User: What is the target? Here are the starting sequences.

Target: MAGLWDRKEERACVMERNGQPIRIALYNTTHDVWEPFLDITPEDVQGVTQTNLGGVFVCSKNIIQAFQANQVDEKGRRGSLIFTAFSSGKHALRALSQSLANQFGKQNIHVSHAIIDSGILTNSARERRNDPEWEQNEDVRLSPDGIAESYLHLIKQPRSAWTWELDLRPAHEKW

Starting binder: RELVFLVDGRKNFELPFRFLDDFAVIRFRVEKNESDPFEVLIPFPPDDGFDDEQIDYLEKIIVAFIEKLIEDEES

Modelled complex:
């Protein structure tokens, strides 16, 4: 098989080994229900649960199992899993990351949770703020390069001082 | 939709990327030397919550991280 995706029956989160160990996994999610609270339906809740939370559990299980099959590498790890949350309100994701960190840390698997809920310019943020000065102000933007540097730091930390939760904010954020 | 990621400085580096029913998954092979390559896995959730600007932003973060990772592994 040429890759993870060339068979119809394989799920996106099924992590077949292609002869190389998987050592780092970055799990990104942005799914939210943004309806006013009293307009949220049971179907909205079921949708979020099935698409975000169900998928996160399946992917996380497969990722952890792939890491468990690895030998401890030169950096003292079997693997590093970083959850990226584009919203600080993803409490189920936060709880999952904490549970995985607690359960698998002693197997030298580093699980962490990064919040990048601020300073990102999107169409939705432009509409909510409606503020040209905010749109043009680079000092309230969270830098992709800065985020990447923090991620590199996470995967290089000594086991004696691992970070579980990281919340990245630009210095001039108004909050 | 299609995510395109470019990583320089590695022989045999691949970006096997494809949208499937529920998920998109990006795999990078990091190869500092011939004896100890490994893969970085980047699964995306199966929702439509990512707009084009968020995808572009994620691409910038991922590319920057892979470049730093390759530089660090070479040192």
């Amino acid at each position: 098989m040429a890759g993870l995706w060339d068979r119809k029956e394989e799920r996106a989160c099924v992590m077949e080994r292609n002869g190389q160990p998987i050592r780092i996994a970055l799990y990104n999610t942005t799914h939210d229900v943004w309806e006013p609270f009293l307009d949220i339906t049971p179907e909205d809740v079921q949708g979020v649960t099935q698409t975000n939370l169900g998928g996160v559990f399946v992917c996380s299980k497969n990722i952890i199992q792939a890491f468990q099959a690895n030998q401890v590498d030169e950096k003292g790890r079997r693997g590093s899993l970083i959850f990226t949350a584009f919203s600080s309100g993803k409490h189920a994701l936060r709880a999952l990351s904490q549970s995985l960190a607690n359960q698998f840390g002693k197997q030298n698997i580093h699980v962490s949770h990064a919040i990048i809920d601020s300073g990102i310019l999107t169409n939705s943020a432009r509409e909510r703020r409606n503020d040209p000065e905010w749109e043009q102000n680079e000092d309230v933007r969270l830098s992709p390069d800065g985020i990447a540097e923090s991620y590199l730091h996470l995967i290089k930390q000594p086991r004696s001082a691992w970070t579980w939760e990281l919340d990245l904010r630009p210095a001039h954020e108004k909050w | 939709r299609e995510l395109v990621f470019l990583v320089d400085g590695r022989k045999n580096f691949e970006l096997p990327f494809r949208f499937l029913d529920d998920f998109a998954v990006i795999r990078f092979r990091v190869e500092k030397n011939e004896s100890d390559p490994f893969e970085v896995l980047i699964p995306f959730p199966p929702d439509d919550g990512f707009d084009d600007e968020q995808i572009d932003y994620l691409e910038k973060i991922i590319v920057a991280f892979i470049e730093k990772l390759i530089e660090d592994e070479e040192s």

Reply: It is an NAD(P)-binding protein from Armillaria, possibly just one domain, paired with a 75-residue minibinder. All structures and binding outcomes here are computed predictions, not assay measurements.

User: Where does the binder sit?

Reply: Its second strand pairs with the target's backbone from Pro21 to Leu26. Its helix lies alongside, against the target helix bearing Pro144, Tyr151 and Lys156.

User: Can I order Phe23Ala, Leu41Lys and Pro43Ser without worrying about losing binding?

Reply: No, predicted binding drops. Binder Phe23 originally rests against target Ala12, Gly55 and Cys59, Leu41 pairs with target Ile24 and Leu26, and Pro43 meets target Tyr27. None of the replacements holds a contact, and the binder docks differently. Smaller or polar side chains probably suit this largely nonpolar surface poorly. The starting design stays.

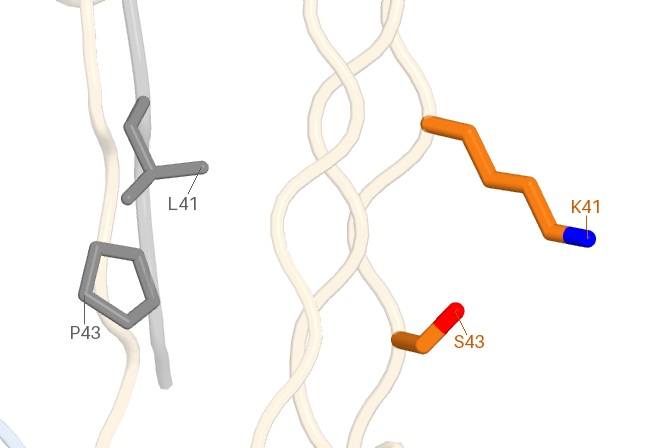
Leu41Lys and Pro43Ser with the old binder laid onto the new pose, old side chains gray and new ones orange; target residues, blue in these close-ups, are too distant to appear. Throughout, dashed lines are the polar contacts of just the one model drawn; the text follows the consensus of the predictions, so the two can differ.

User: Explain how Leu20Tyr, Ile42Leu, Pro45Lys and Glu53Lys change binding.

Reply: They erode predicted binding. Binder Glu53 forms a salt bridge with target Arg126 and a hydrogen bond to Asn123; lysine keeps neither, plausibly because its charge opposes the arginine's approach. Binder Leu42 moves from target Leu26 to Asn28. Tyr20 and Lys45 find target Leu4 and Thr51, apparently without compensating.

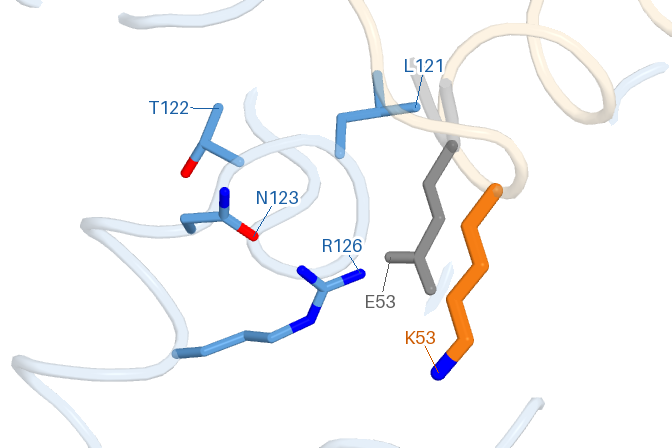
Glu53Lys beside target Thr122, Asn123 and Arg126.

User: After Leu20Val, Glu39Ala, Asp51Ile and Glu73Thr, how well does it bind?

Reply: Probably less well than the starting design. Binder Ala39 still touches target Ile22, but the backbone hydrogen bonds to Pro21 and Arg23 disappear as the pose shifts. Binder Thr73 gives up the salt bridge to target Lys75. Either loss could matter; Val20 and Ile51 make no lasting contact.

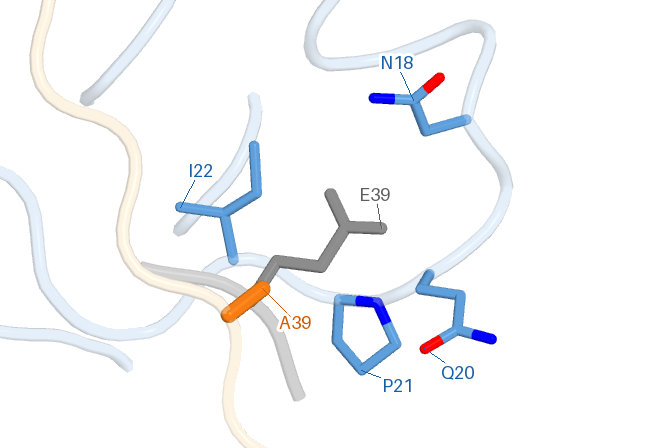
Glu39Ala near target Gln20, Pro21 and Ile22.

User: What is the expected outcome of Phe38Tyr, Asp47Glu and Phe65Val?

Reply: Greatly diminished predicted binding, with no reliable docking arrangement. In the starting design, binder Phe65 fills a hydrophobic patch including target Ile24, Leu26, Tyr151 and Ile155. Valine would probably leave it underfilled. However, binder Phe38 also contacts the target, at Arg23 and Ile24, so the blame is uncertain.

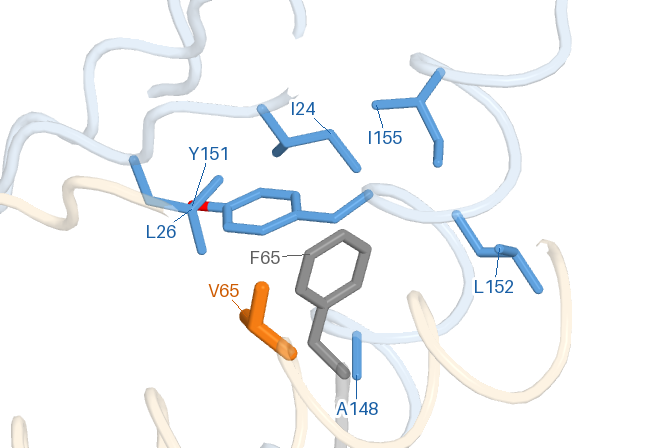
Phe65Val laid onto the earlier pose, among target Ile24, Leu26, Tyr151 and Ile155.

User: Would Asp47Gly, Leu58Tyr, Ala64Asn and Asp72Tyr make the binder better?

Reply: Probably, yes: predicted binding improves, and all four carry forward as the best design so far. Binder Tyr72 trades aspartate's salt bridges for packing against target Lys75, Leu152 and Lys156, where a ring can cover the lysines' hydrocarbon stems. Binder Tyr58 keeps target Phe86, while Gly47 and Asn64 contribute little contact. Binder Pro43 also gains hydrogen bonds to target Asn28. No edit can be credited alone.

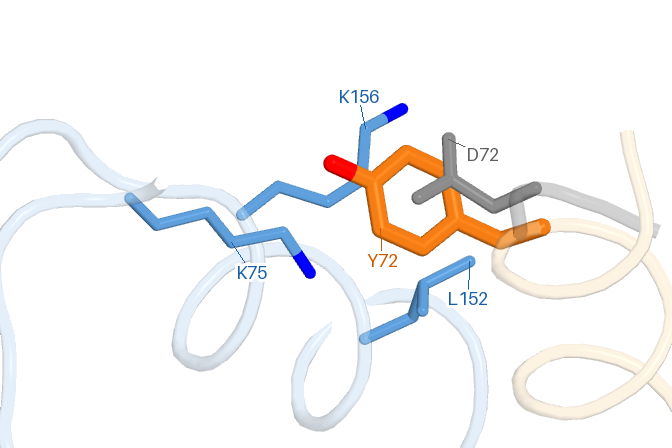
Asp72Tyr against target Lys75, Leu152 and Lys156.

User: Can I order Asp51Ala, Ile62Ala, Phe65Arg and Tyr72Phe on that design without losing binding?

Reply: No, predicted binding falls sharply, and no dependable pose emerges. Binder Arg65 would put a charge where phenylalanine covers target Leu26, Tyr151 and Ile155. That seems a likelier cause than removing Tyr72's hydroxyl or trimming binder residues that scarcely reach the target.

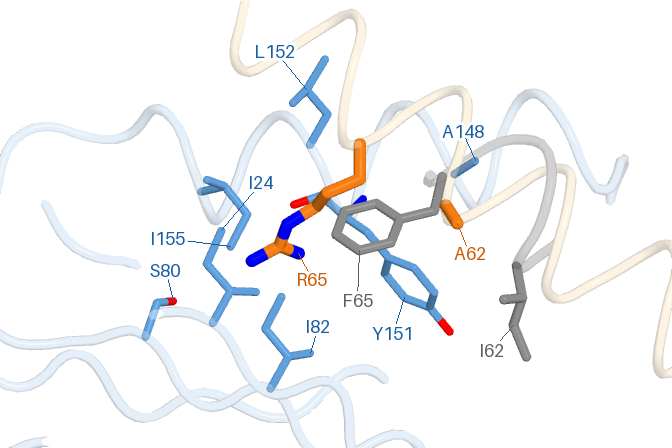
Phe65Arg and Ile62Ala laid onto the earlier pose, near target Ile24, Tyr151 and Ile155.

User: Briefly, how do Arg29Lys, Phe38Met and Lys60Ala change binding?

Reply: They severely erode predicted binding. Binder Phe38 spans target Pro21, Arg23 and Ile24, whereas methionine reaches only Ile24, suggesting that a broad ring suits this spot. Binder Lys29 loses target Gln20, while Ala60 still meets target Pro144. The best design so far is unchanged.

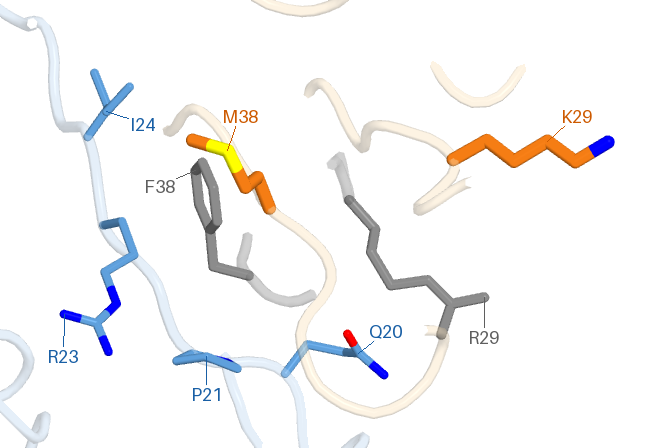
Phe38Met and Arg29Lys beside target Gln20, Pro21, Arg23 and Ile24.

User: After Pro37Ser, Pro43Ile and Gln54Ile, how well does it bind?

Reply: Probably better than before, making this the best design so far, with all three edits kept. Unlike proline, isoleucine has a backbone NH to donate, and binder Ile43 adds a hydrogen bond to target Leu26. Its side chain also reaches beyond target Tyr27 to Cys59 and Ile63. Binder Ser37 hydrogen-bonds to target Gln20, and Ile54 only grazes target Phe86. Better strand pairing and packing plausibly explain the gain.

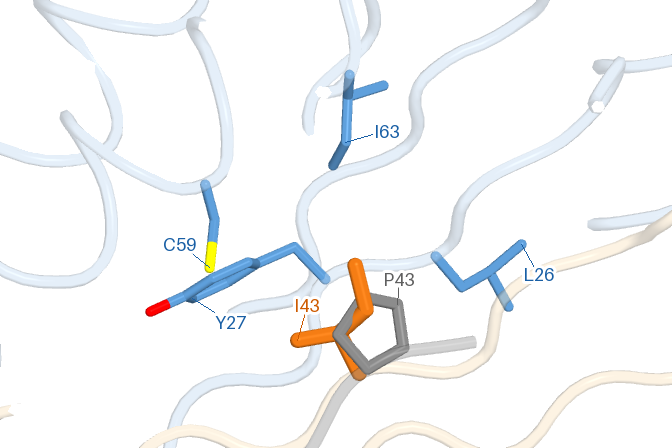
Pro43Ile among target Leu26, Tyr27, Cys59 and Ile63.

User: What is the expected outcome of Asp22Gln, Ile42Leu and Leu69Trp?

Reply: Probably diminished binding. Binder Trp69 adds target Ile155 to leucine's contacts with Ile24 and Leu152, but binder Phe38 loses Ile24, so the bulkier ring may disturb neighboring packing. Binder Leu42 retains target Leu26, and Gln22 finds target Lys8. The contacts give no clear culprit.

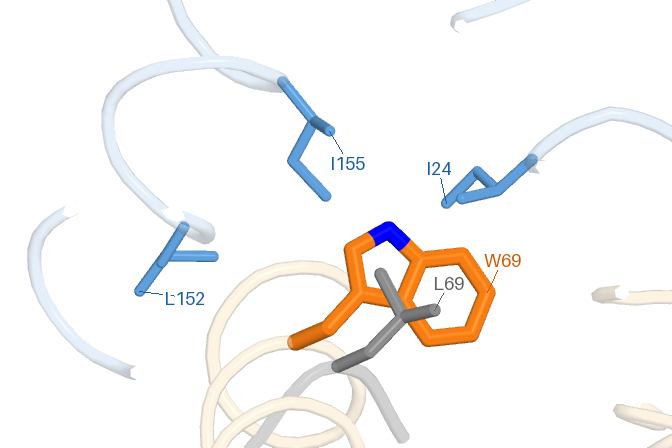
Leu69Trp against target Ile24, Leu152 and Ile155.

User: Would Gly9Ser, Leu20Tyr, Phe23Lys and Glu39Tyr make it better?

Reply: Probably not; predicted binding looks unchanged, so none is kept. Binder Tyr39 preserves the backbone bonds to target Pro21 and Arg23, which need no particular side chain. Binder Lys23 gives up most of phenylalanine's packing on target Tyr27, Gly55 and Cys59, so that ring appears dispensable here. Ser9 and Tyr20 stay off the target.

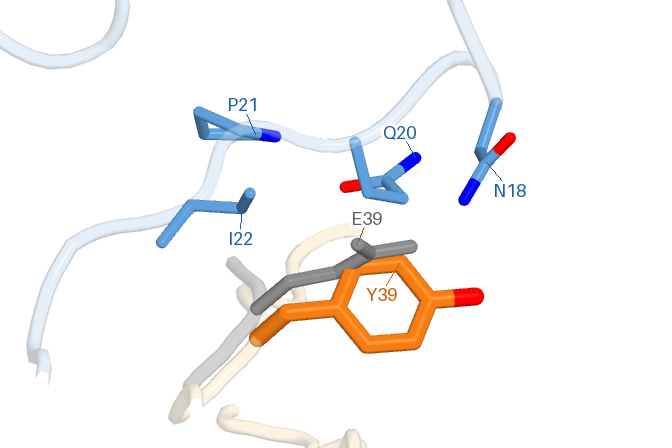
Glu39Tyr near target Gln20, Pro21 and Ile22.

User: Can I order Val7Gln, Ile61Gln and Tyr72Asp without losing binding?

Reply: No, expect much weaker binding. Binder Ile61 nestles among target Ile120, Pro144, Ile147 and Tyr151, while glutamine merely brushes Asp145 and Ala148. A polar amide probably suits that greasy pocket badly. Binder Asp72 also exchanges the ring's packing for a salt bridge to target Lys156, and Gln7 makes no lasting contact.

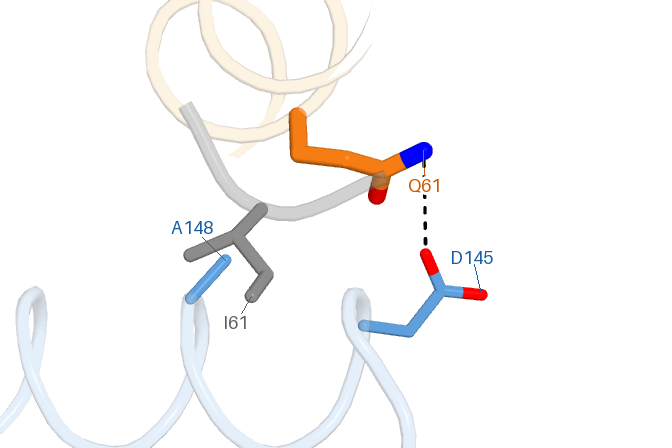
Ile61Gln near target Asp145 and Ala148, with the old binder laid onto the new pose.

User: What do Leu15Met, Asp22Glu and Glu73Tyr do?

Reply: They leave predicted binding about as is, and are not retained. Binder Tyr73 swaps the salt bridge with target Lys75 for packing on Ile155, possibly an even trade. Binder Glu22 reaches target Lys8, and Met15 stays clear of the interface.

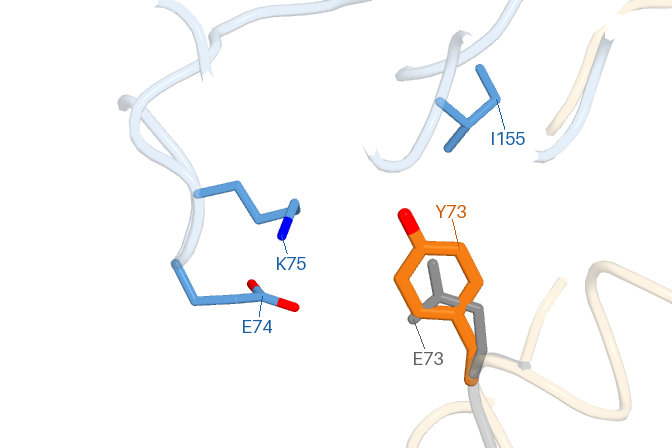
Glu73Tyr beside target Glu74, Lys75 and Ile155.

User: After Leu6Asp, Val7Phe and Tyr57Phe, how well does it bind?

Reply: Probably about as well as the best design so far, which stands. Without its hydroxyl, binder residue 57 loses hydrogen bonds to target Asn28 and Tyr151 and settles against Ile120, Leu142, Pro144 and Ile147. Hydrophobic packing may offset the lost bonds. Neither binder Asp6 nor Phe7 engages the target.

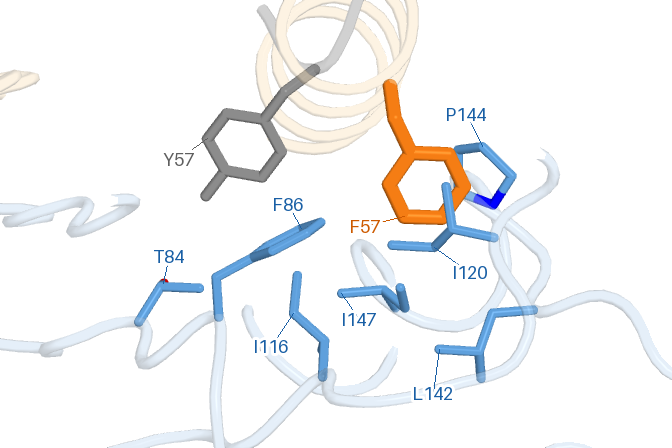
Tyr57Phe among target Phe86, Ile120, Leu142, Pro144 and Ile147.

User: What is the expected outcome of Asp8Leu, Arg18Glu and Asp21Pro?

Reply: Probably unchanged binding, so these are left behind. Binder Glu18 loses arginine's contact with target Trp5, and neither Leu8 nor Pro21 holds onto the target. These loop positions seem to contribute little.

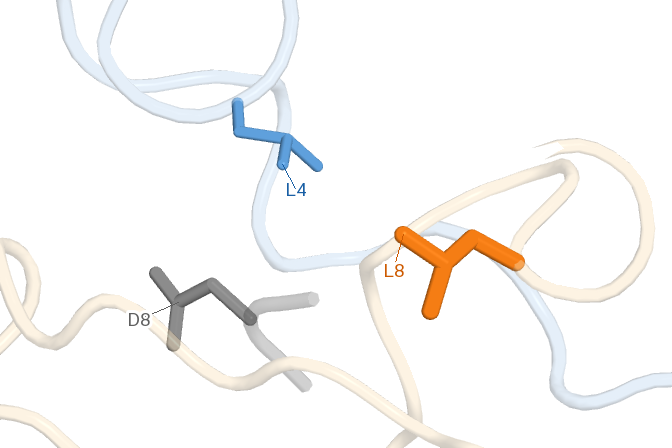
Asp8Leu near target Leu4, with the old binder laid onto the new pose.

User: Would Asp21Arg, Glu39Val, Ile54Glu and Tyr72Glu make it better?

Reply: Probably not; the prediction is about level, and the best design so far stays. Binder Val39 maintains the strand pairing, and Glu54 gains hydrogen bonds to target Thr30 and His31. Binder Glu72 packs on target Leu152 and forms a salt bridge with Lys156, so a ring is apparently not essential there. Binder Arg21 makes no steady contact.

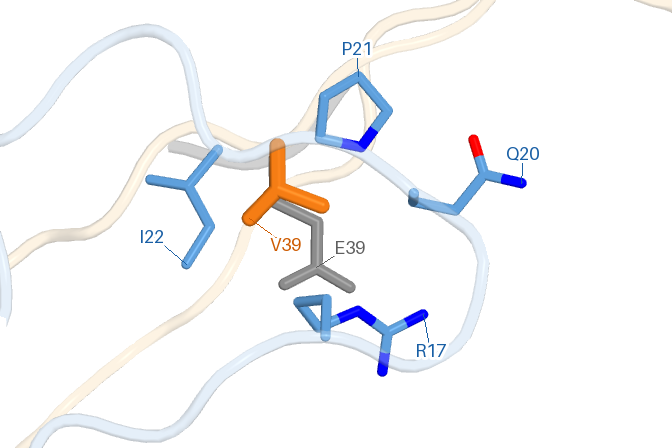
Glu39Val beside target Gln20, Pro21 and Ile22.

User: Can I order Phe23Ser, Phe38Trp, Phe44Gly and Glu53Lys without losing binding?

Reply: No, predicted binding drops. Binder Trp38 keeps phenylalanine's contacts, but Ser23 leaves the target, Gly44 hardly reaches target Asn28, and Lys53 loses the hydrogen bond to target His31. Glycine may also loosen the pairing strand, though nothing isolates its effect.

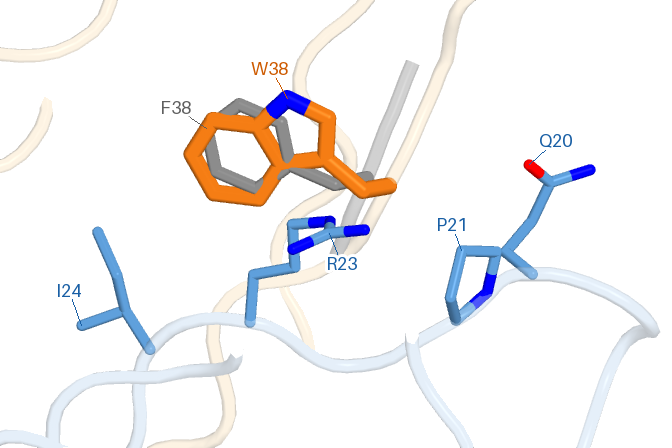
Phe38Trp against target Pro21, Arg23 and Ile24.

User: Briefly, how do Leu6Tyr, Asp8Glu, Glu39Ala and Lys60Ser change binding?

Reply: They leave predicted binding roughly as is. This time binder Ala39 keeps its backbone bonds to target Pro21 and Arg23, so alanine need not break the pairing. Binder Ser60 still touches target Pro144, while Tyr6 and Glu8 make little or no contact.

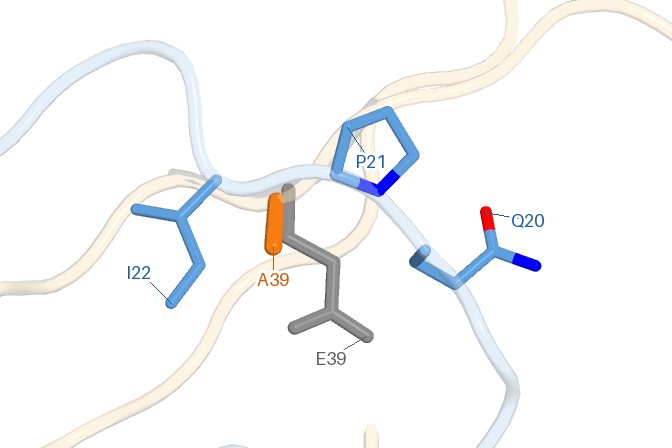
Glu39Ala next to target Gln20, Pro21 and Ile22.

User: Which design comes out best overall?

Reply: The one carrying Pro37Ser, Pro43Ile, Asp47Gly, Gln54Ile, Leu58Tyr, Ala64Asn and Asp72Tyr. It is predicted to bind far better than the start, with a confidently modelled interface.

Final binder: RELVFLVDGRKNFELPFRFLDDFAVIRFRVEKNESDSFEVLIIFPPGDGFDDEIIDYYEKIIVNFIEKLIEYEES

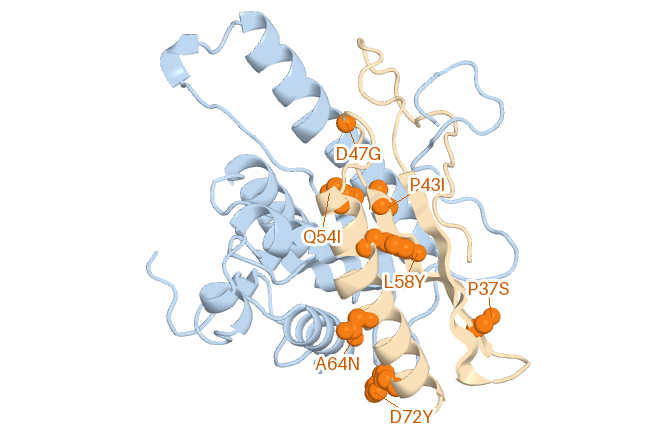
The whole final complex, with the target pale blue, the binder pale orange and side chains that differ from the start as orange spheres.

User: What does this target want from a binder?

Reply: The predictions favor a strand paired with the target's backbone from Pro21 to Asn28, with an aromatic ring at binder position 38 and hydrophobic residues such as Leu41 and Ile43. On the binder's helix, they favor Ile61 and Phe65 filling the nonpolar surface around target Tyr151, supported by a ring at 57 and leucine at 69.

Binder position 39 works mainly through its backbone and accepts varied side chains, while 72 accommodates tyrosine or glutamate beside target Lys156. Because the edits come in groups, the warnings are inferences: avoid lysine at binder positions 41 and 53, glycine at 44 and tryptophan at 69, and especially methionine at 38, a polar residue at 61, or a small or charged one at 65.